# Designing a minibinder for a GIY-YIG nuclease family protein

The target is a GIY-YIG nuclease family protein from a Chromatiales bacterium.

Target sequence: MPVSQPLSSDPGTYALIMSCRKSSRLAVGKLGNMMLQPGFYIYVGSALGPGGIKARVSRHRRRNKKLHWHIDYLRRQTALIETWTMTGTINHEHAWAAALTKKYVTACNRFGASDCRCSSHLFYTAIRPSPDIIDALCCDIDSRLEVKIF

Starting binder: NEREELEARREELEEIADERYAELHKFMEENYDGSYGEFKGPDSEKEERAEQRRALKNRIDKAELLILKVEEELEEL

Here is the predicted structure of the unmutated complex.
Amino acid sequence: MPVSQPLSSDPGTYALIMSCRKSSRLAVGKLGNMMLQPGFYIYVGSALGPGGIKARVSRHRRRNKKLHWHIDYLRRQTALIETWTMTGTINHEHAWAAALTKKYVTACNRFGASDCRCSSHLFYTAIRPSPDIIDALCCDIDSRLEVKIF
Amino acid sequence: NEREELEARREELEEIADERYAELHKFMEENYDGSYGEFKGPDSEKEERAEQRRALKNRIDKAELLILKVEEELEEL
């Protein structure tokens, strides 16, 4: 039986790791259609407002909710298997997205990027991803920063 | 009963959240280019609109936090 620590209510940056078992076409609101492939998807976001990481990630975990964000559409077709988090008031969402671009394939242009210049906050890999590139980034920024896995 | 009261409260909070999402989405369509996320107005207004965007997002986050608390109470029943 897995033992998980509770998610922090502190502000921070996070990534959702989702598995997809079957190919399908997914309509993502006004962003248009994307093709889902079997494998893994990584979505990067930040939770700097009230309730912090816990509130935001708990909403991503909920099954019965209305579709408000690009990620909500994807969550209906995927299983959320892991979450990477890093607490802190500085928003590292864009730095994480930039680092992931170096190792993983951009899955859908402009996904999750409606209020920034990033090419995408959604990535794909056929093999279960590791936080190693994020760990390395965090260590370069400040050796006290720690990525926690949920 | 207590479960029914919590479920009704959750539904009420979901409706409040939906209204706040609609406000944010309308604000974004009016002020930002959805394709590139760029502010559409004069540079002199950019920071004020960013503050307004953050305030709208915070109102959503507050509603979602209340929903989370109701969900936690339901799990304890």

All structures and binding effects here are computed estimates that only experiments could confirm.

## The first helix and its neighbors

Consider D18E with Y21R. Relative to the starting design, predicted affinity falls sharply. In that design, binder Asp18 pairs with target Lys66 and hydrogen-bonds to His68, while binder Tyr21 bonds to target Arg59 and rests on His68 and Trp69. The variant cannot be placed reliably, so its contacts are unknown. An arginine near Arg59 might be repelled, but either substitution could be responsible.

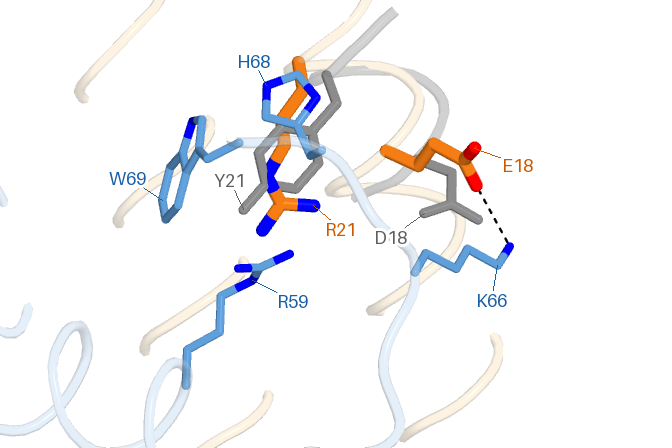
Y21R and D18E with target Arg59, Lys66, His68 and Trp69; in the close-ups, old side chains are gray, new ones orange and target residues blue. Here and below, any dashes link polar atoms that lie close in one sampled model; only those that persist from model to model count as bonds in the text.

When Y21E and E38P are modeled, the complex is destabilized. Binder Glu21 makes a salt bridge with target Arg59 and a hydrogen bond to Trp69, but no longer lies against that ring. Pro38 gives up the binder's bridge to target Arg117, and binder Asp18 loses its bridge to Lys66. The new charge pair apparently cannot cover these losses.

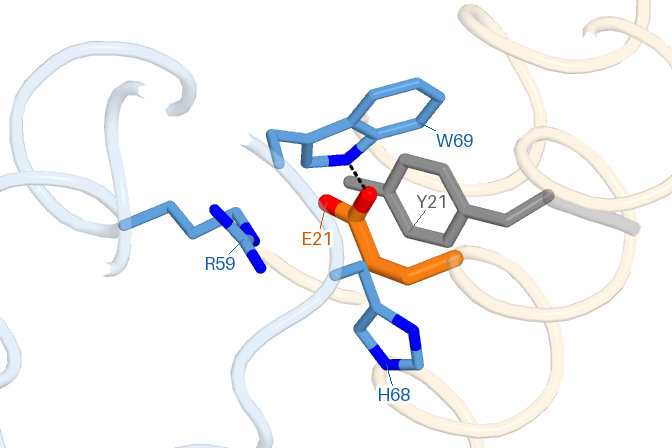
Y21E with target Arg59, His68 and Trp69.

For E38H with D61H, the predicted call is worse. Binder His38 leaves target Arg117 without finding another steady partner. Binder His61 still lies against target Pro50, but offers Arg56 a hydrogen bond where aspartate made a salt bridge. Removing acids from this basic surface is a plausible cost, and the starting design remains the parent.

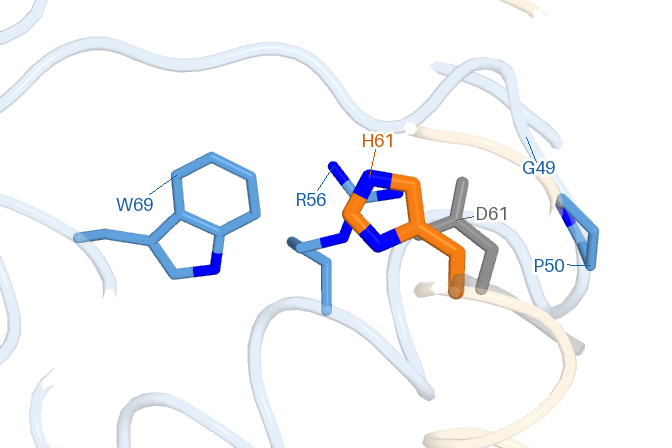
D61H with target Gly49, Pro50, Arg56 and Trp69.

## The loop and the helix beside target Trp69

Take E14M with Y36D, which raises predicted affinity. Binder position 14 exchanges a salt bridge with target Arg62 for packing against Lys65, whose long aliphatic stem suits methionine. Binder Tyr36 had a backbone hydrogen bond to target Arg110, whereas Asp36 only grazes Arg110, Cys116 and Arg117. Binder residues 18, 21 and 25 also gain packing, so the first helix may sit more snugly. Neither substitution can claim the credit alone, and both enter the new parent.

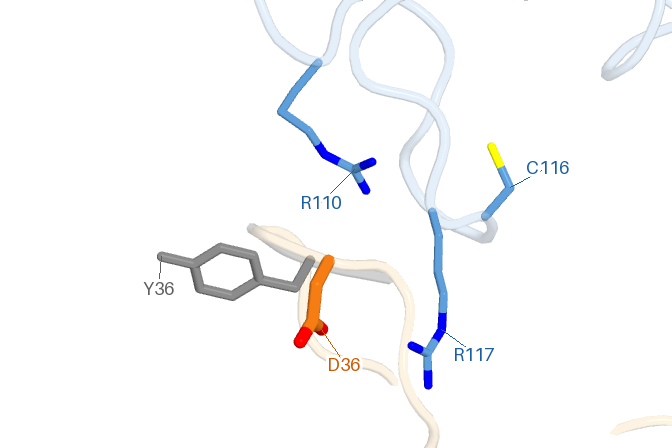
Y36D with target Arg110, Cys116 and Arg117.

Modeling Y21H with N58Y stabilizes the complex. Binder His21 keeps tyrosine's hydrogen bond to target Arg59 and adds one to Trp69, while still packing on Arg59 and His68. Binder Tyr58, like the asparagine before it, meets target Pro50, and aromatic rings generally stack well on proline. Binder Arg53 also gains a bridge to target Asp115. Either substitution could help, and this variant becomes the parent.

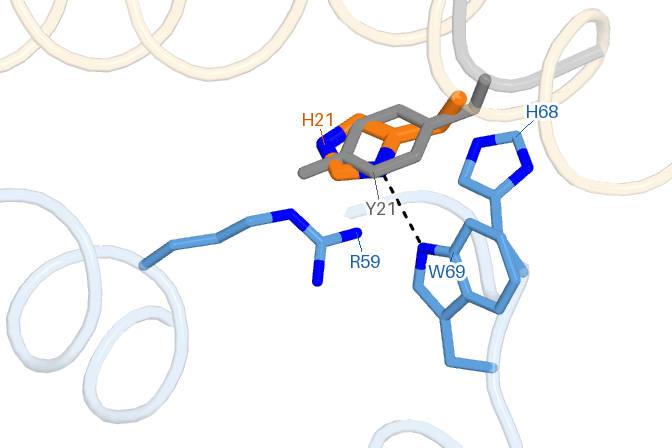
Y21H with target Arg59, His68 and Trp69.

The prediction for H25K with K62A is much worse. Binder His25 sits against target Trp69 and bonds to the backbone of His68, but Lys25 merely brushes Ser114, and the binder docks differently. Binder Ala62 still touches target Pro50, as the lysine did. The lost histidine contacts are the likelier cause.

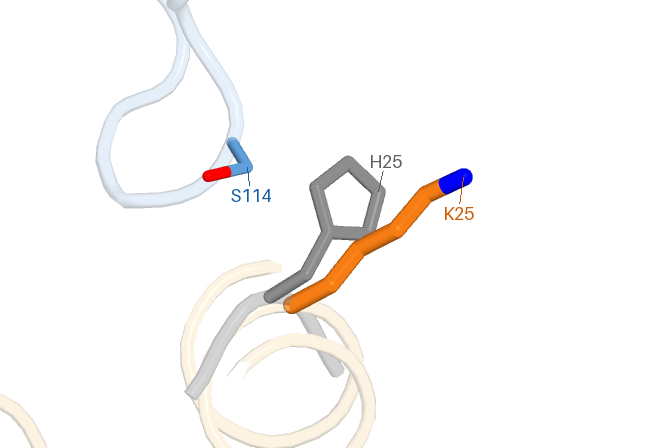
H25K with target Ser114, the old binder superposed on the new pose.

## The second helix and the loop's acidic edge

Consider S35T with L65M. Predicted affinity is essentially that of the parent, which is retained. Binder residue 35 bonds to target Arg110 through its backbone, which threonine does as readily as serine. Binder Met65 covers target Pro50 and Gly51 as leucine does, so this patch seems to accept either hydrophobic side chain.

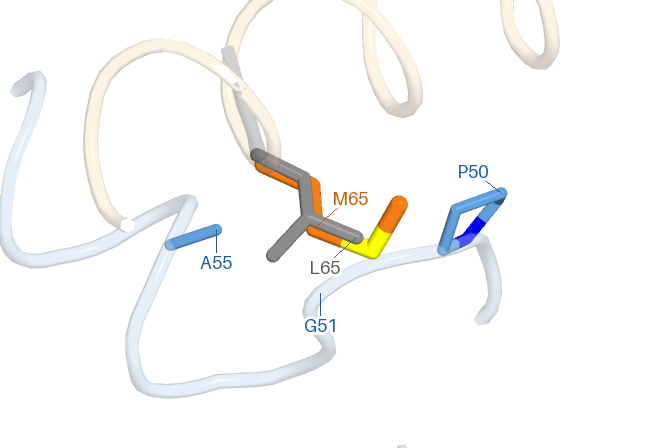
L65M with target Pro50, Gly51 and Ala55.

With D61E and L68I modeled, the complex is less stable. Binder Glu61 preserves the bridge to target Arg56 and the packing on Gly49 and Pro50. Binder Ile68 keeps target Lys54 and Ala55 and adds Ser58, but binder Glu71 loses its bridge to Arg62. A longer acid or a beta-branched side chain may nudge the helix, though the contacts do not say which.

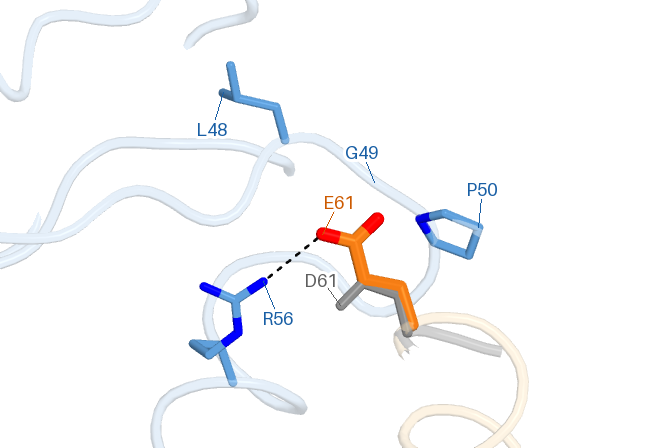
D61E with target Leu48, Gly49, Pro50 and Arg56.

D61L alone gets a far worse predicted call. Binder Leu61 touches target Ala47, Gly49, Pro50 and Arg56, but cannot make aspartate's salt bridge with that arginine. Binder Glu64 picks up Arg56 and lets go of Arg62. The extra packing seems a poor substitute for charge, consistent with the His61 variant.

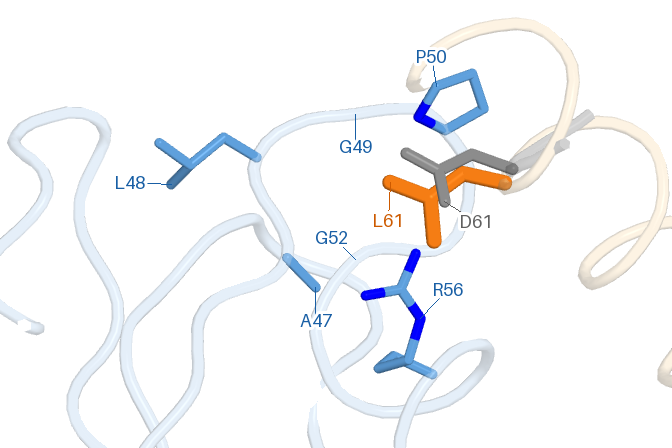
D61L with target Ala47, Leu48, Gly49, Pro50, Gly52 and Arg56.

Now take E38D, which neither raises nor lowers predicted affinity appreciably. The shorter binder acid still reaches target Arg117, suggesting that this loop contact tolerates a change in length. The parent keeps Glu38.

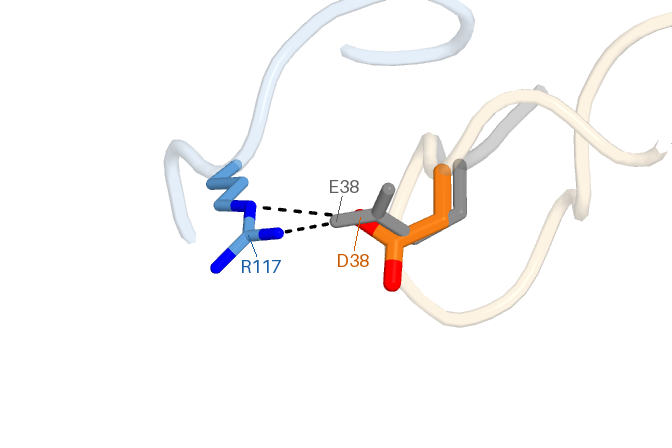
E38D with target Arg117.

When K57S and E72D are modeled, the complex is weakened. Binder Lys57 pairs with target Asp115, and serine has neither the reach nor the charge to do so. Binder Asp72 retains glutamate's bridge to target Lys54. The missing lysine is the more obvious explanation, although it is not tested alone.

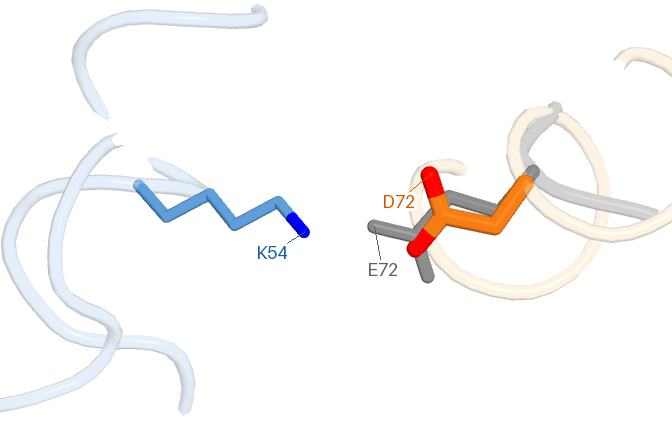
E72D with target Lys54.

## Around target Arg59

For H21E with D36S, the computed verdict is far worse. Binder Glu21 turns histidine's hydrogen bond with target Arg59 into a salt bridge and still contacts His68 and Trp69, but stops packing on the arginine. Binder Ser36 skims target Arg110, Cys116 and Arg117, just as aspartate does. These contacts hardly explain so large a drop. Both Glu21 variants lose ground, which hints at a preference for a ring, but each carries another substitution.

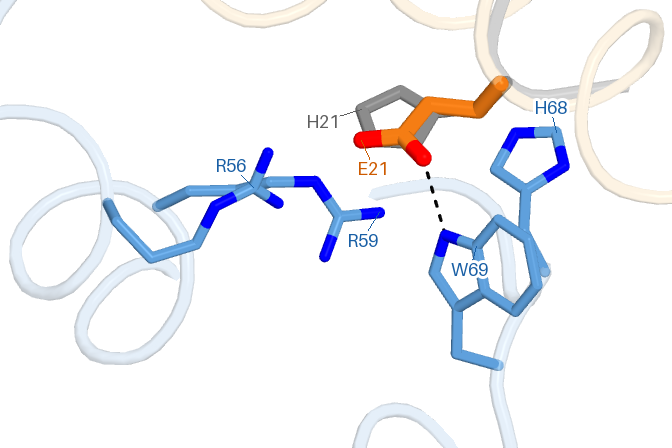
H21E with target Arg56, Arg59, His68 and Trp69.

Consider E5R with E64N. Predicted affinity drops far below the parent's. Binder position 5 has no steady target contact before or after. Binder Glu64, however, bridges target Arg59 and Arg62, while neutral Asn64 only rests against Arg59. Binder His21 also loses its hydrogen bonds to Arg59 and Trp69, so Glu64 probably helps organize this whole cluster.

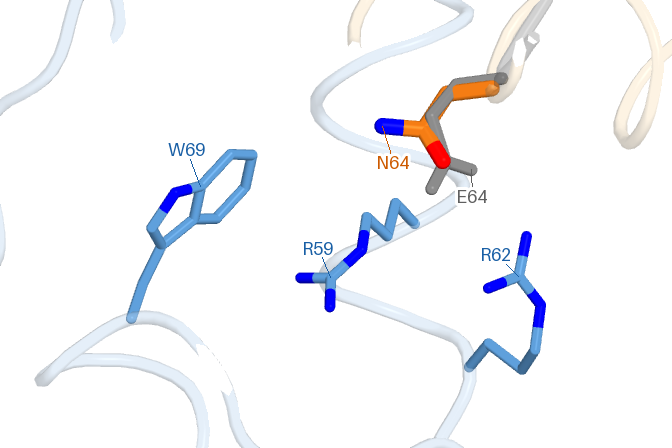
E64N with target Arg59, Arg62 and Trp69.

## The loop and the target's 66–70 segment

When S35E is modeled, the complex is stabilized. Binder Ser35 offers a backbone bond to target Arg110, whereas Glu35 lies against Trp69 and His70 and hydrogen-bonds to both the side chain and backbone of His70. The loop resettles: binder Asp36 now reaches target Leu31 and His70, and binder Asp33 pairs with Lys30. These gains appear to outweigh losses that include binder Glu38's bridge to Arg117. This variant becomes the parent.

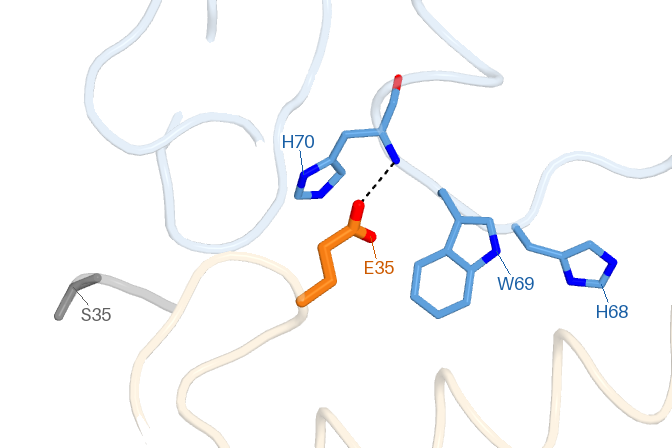
S35E with target His68, Trp69 and His70, the old binder superposed on the new pose.

L24W with D36Y is predicted to bind less well. Binder Trp24 packs against target Trp69, as leucine does. Binder Asp36 nestles against target Leu31 and Phe111 and bonds to His70 and the Gly112 backbone, but Tyr36 only glances off Arg110, Cys116 and Arg117. Binder Glu35 and Asp33 lose contacts too. Tyrosine probably disrupts the loop's fit, though the bulkier Trp24 may contribute.

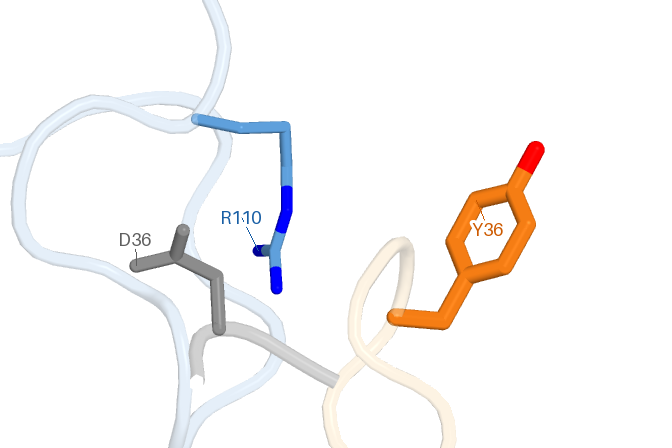
D36Y with target Arg110, the old binder superposed on the new pose.

Take D36E with K62A, which leaves predicted affinity about level. Binder Glu36 keeps aspartate's contacts and adds a backbone bond to target Arg110, while binder Ala62 has only a faint contact with Pro50. Unless the effects cancel, Lys62 matters little, which points further to H25K in the earlier pairing. The parent is unchanged.

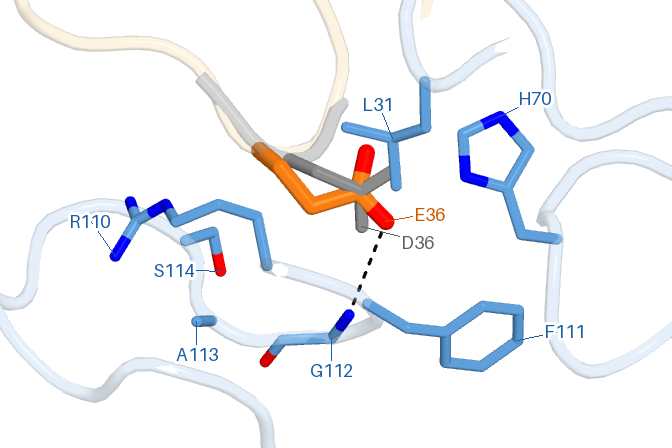
D36E with target Leu31, His70, Arg110, Phe111, Gly112, Ala113 and Ser114.

Modeled on its own, D18E strongly destabilizes the complex. Like aspartate, binder Glu18 packs on target Lys66 and hydrogen-bonds to His68, so the contacts do not account for the result. The extra methylene may strain the fit. This substitution could also have contributed to the drop seen alongside Y21R, and it is not kept.

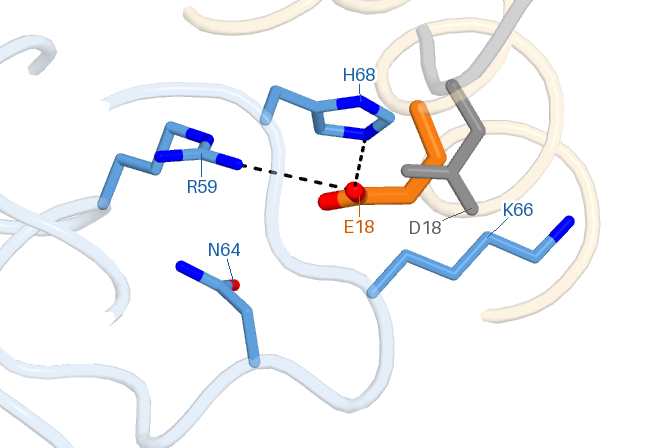
D18E with target Arg59, Asn64, Lys66 and His68.

## The whole interface

The best design is the S35E variant, which also carries E14M, Y21H, Y36D and N58Y. It is predicted to bind far better than the starting design, with a confidently modeled interface.

Final binder: NEREELEARREELMEIADERHAELHKFMEENYDGEDGEFKGPDSEKEERAEQRRALKYRIDKAELLILKVEEELEEL

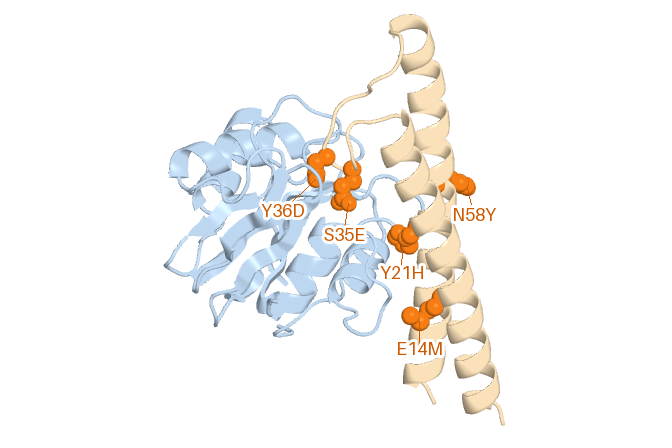
The final complex, with the target pale blue, the binder pale orange and the side chains that differ from the start as orange spheres.

The predictions favor a binder that meets this basic surface with well-placed acids. On the second helix, that means Asp61 facing target Arg56 and Glu64 between Arg59 and Arg62, with Glu71 and Glu72 pairing with Arg62 and Lys54. Binder Lys57, which pairs with target Asp115 in earlier models, also seems worth keeping. The patch from target Pro50 to Ala55 takes nonpolar packing from binder Tyr58, leucine or methionine at 65, and Leu68.

On the first helix, the models favor the short Asp18 against target Lys66 and His68, histidines at 21 and 25 around Arg59 and Trp69, and Leu24 against Trp69. Binder Met14 lies along target Arg62 and Lys65, although its benefit, like those of His21 and Tyr58, is never isolated. In the binder's loop, Glu35 and either acid at 36 engage target His70.

The clearest substitutions to avoid are glutamate at 18 and leucine at 61, each predicted to be very costly alone. Paired substitutions also argue, less directly, against a charged residue at 21, lysine at 25, tyrosine at 36 and a neutral residue at 64.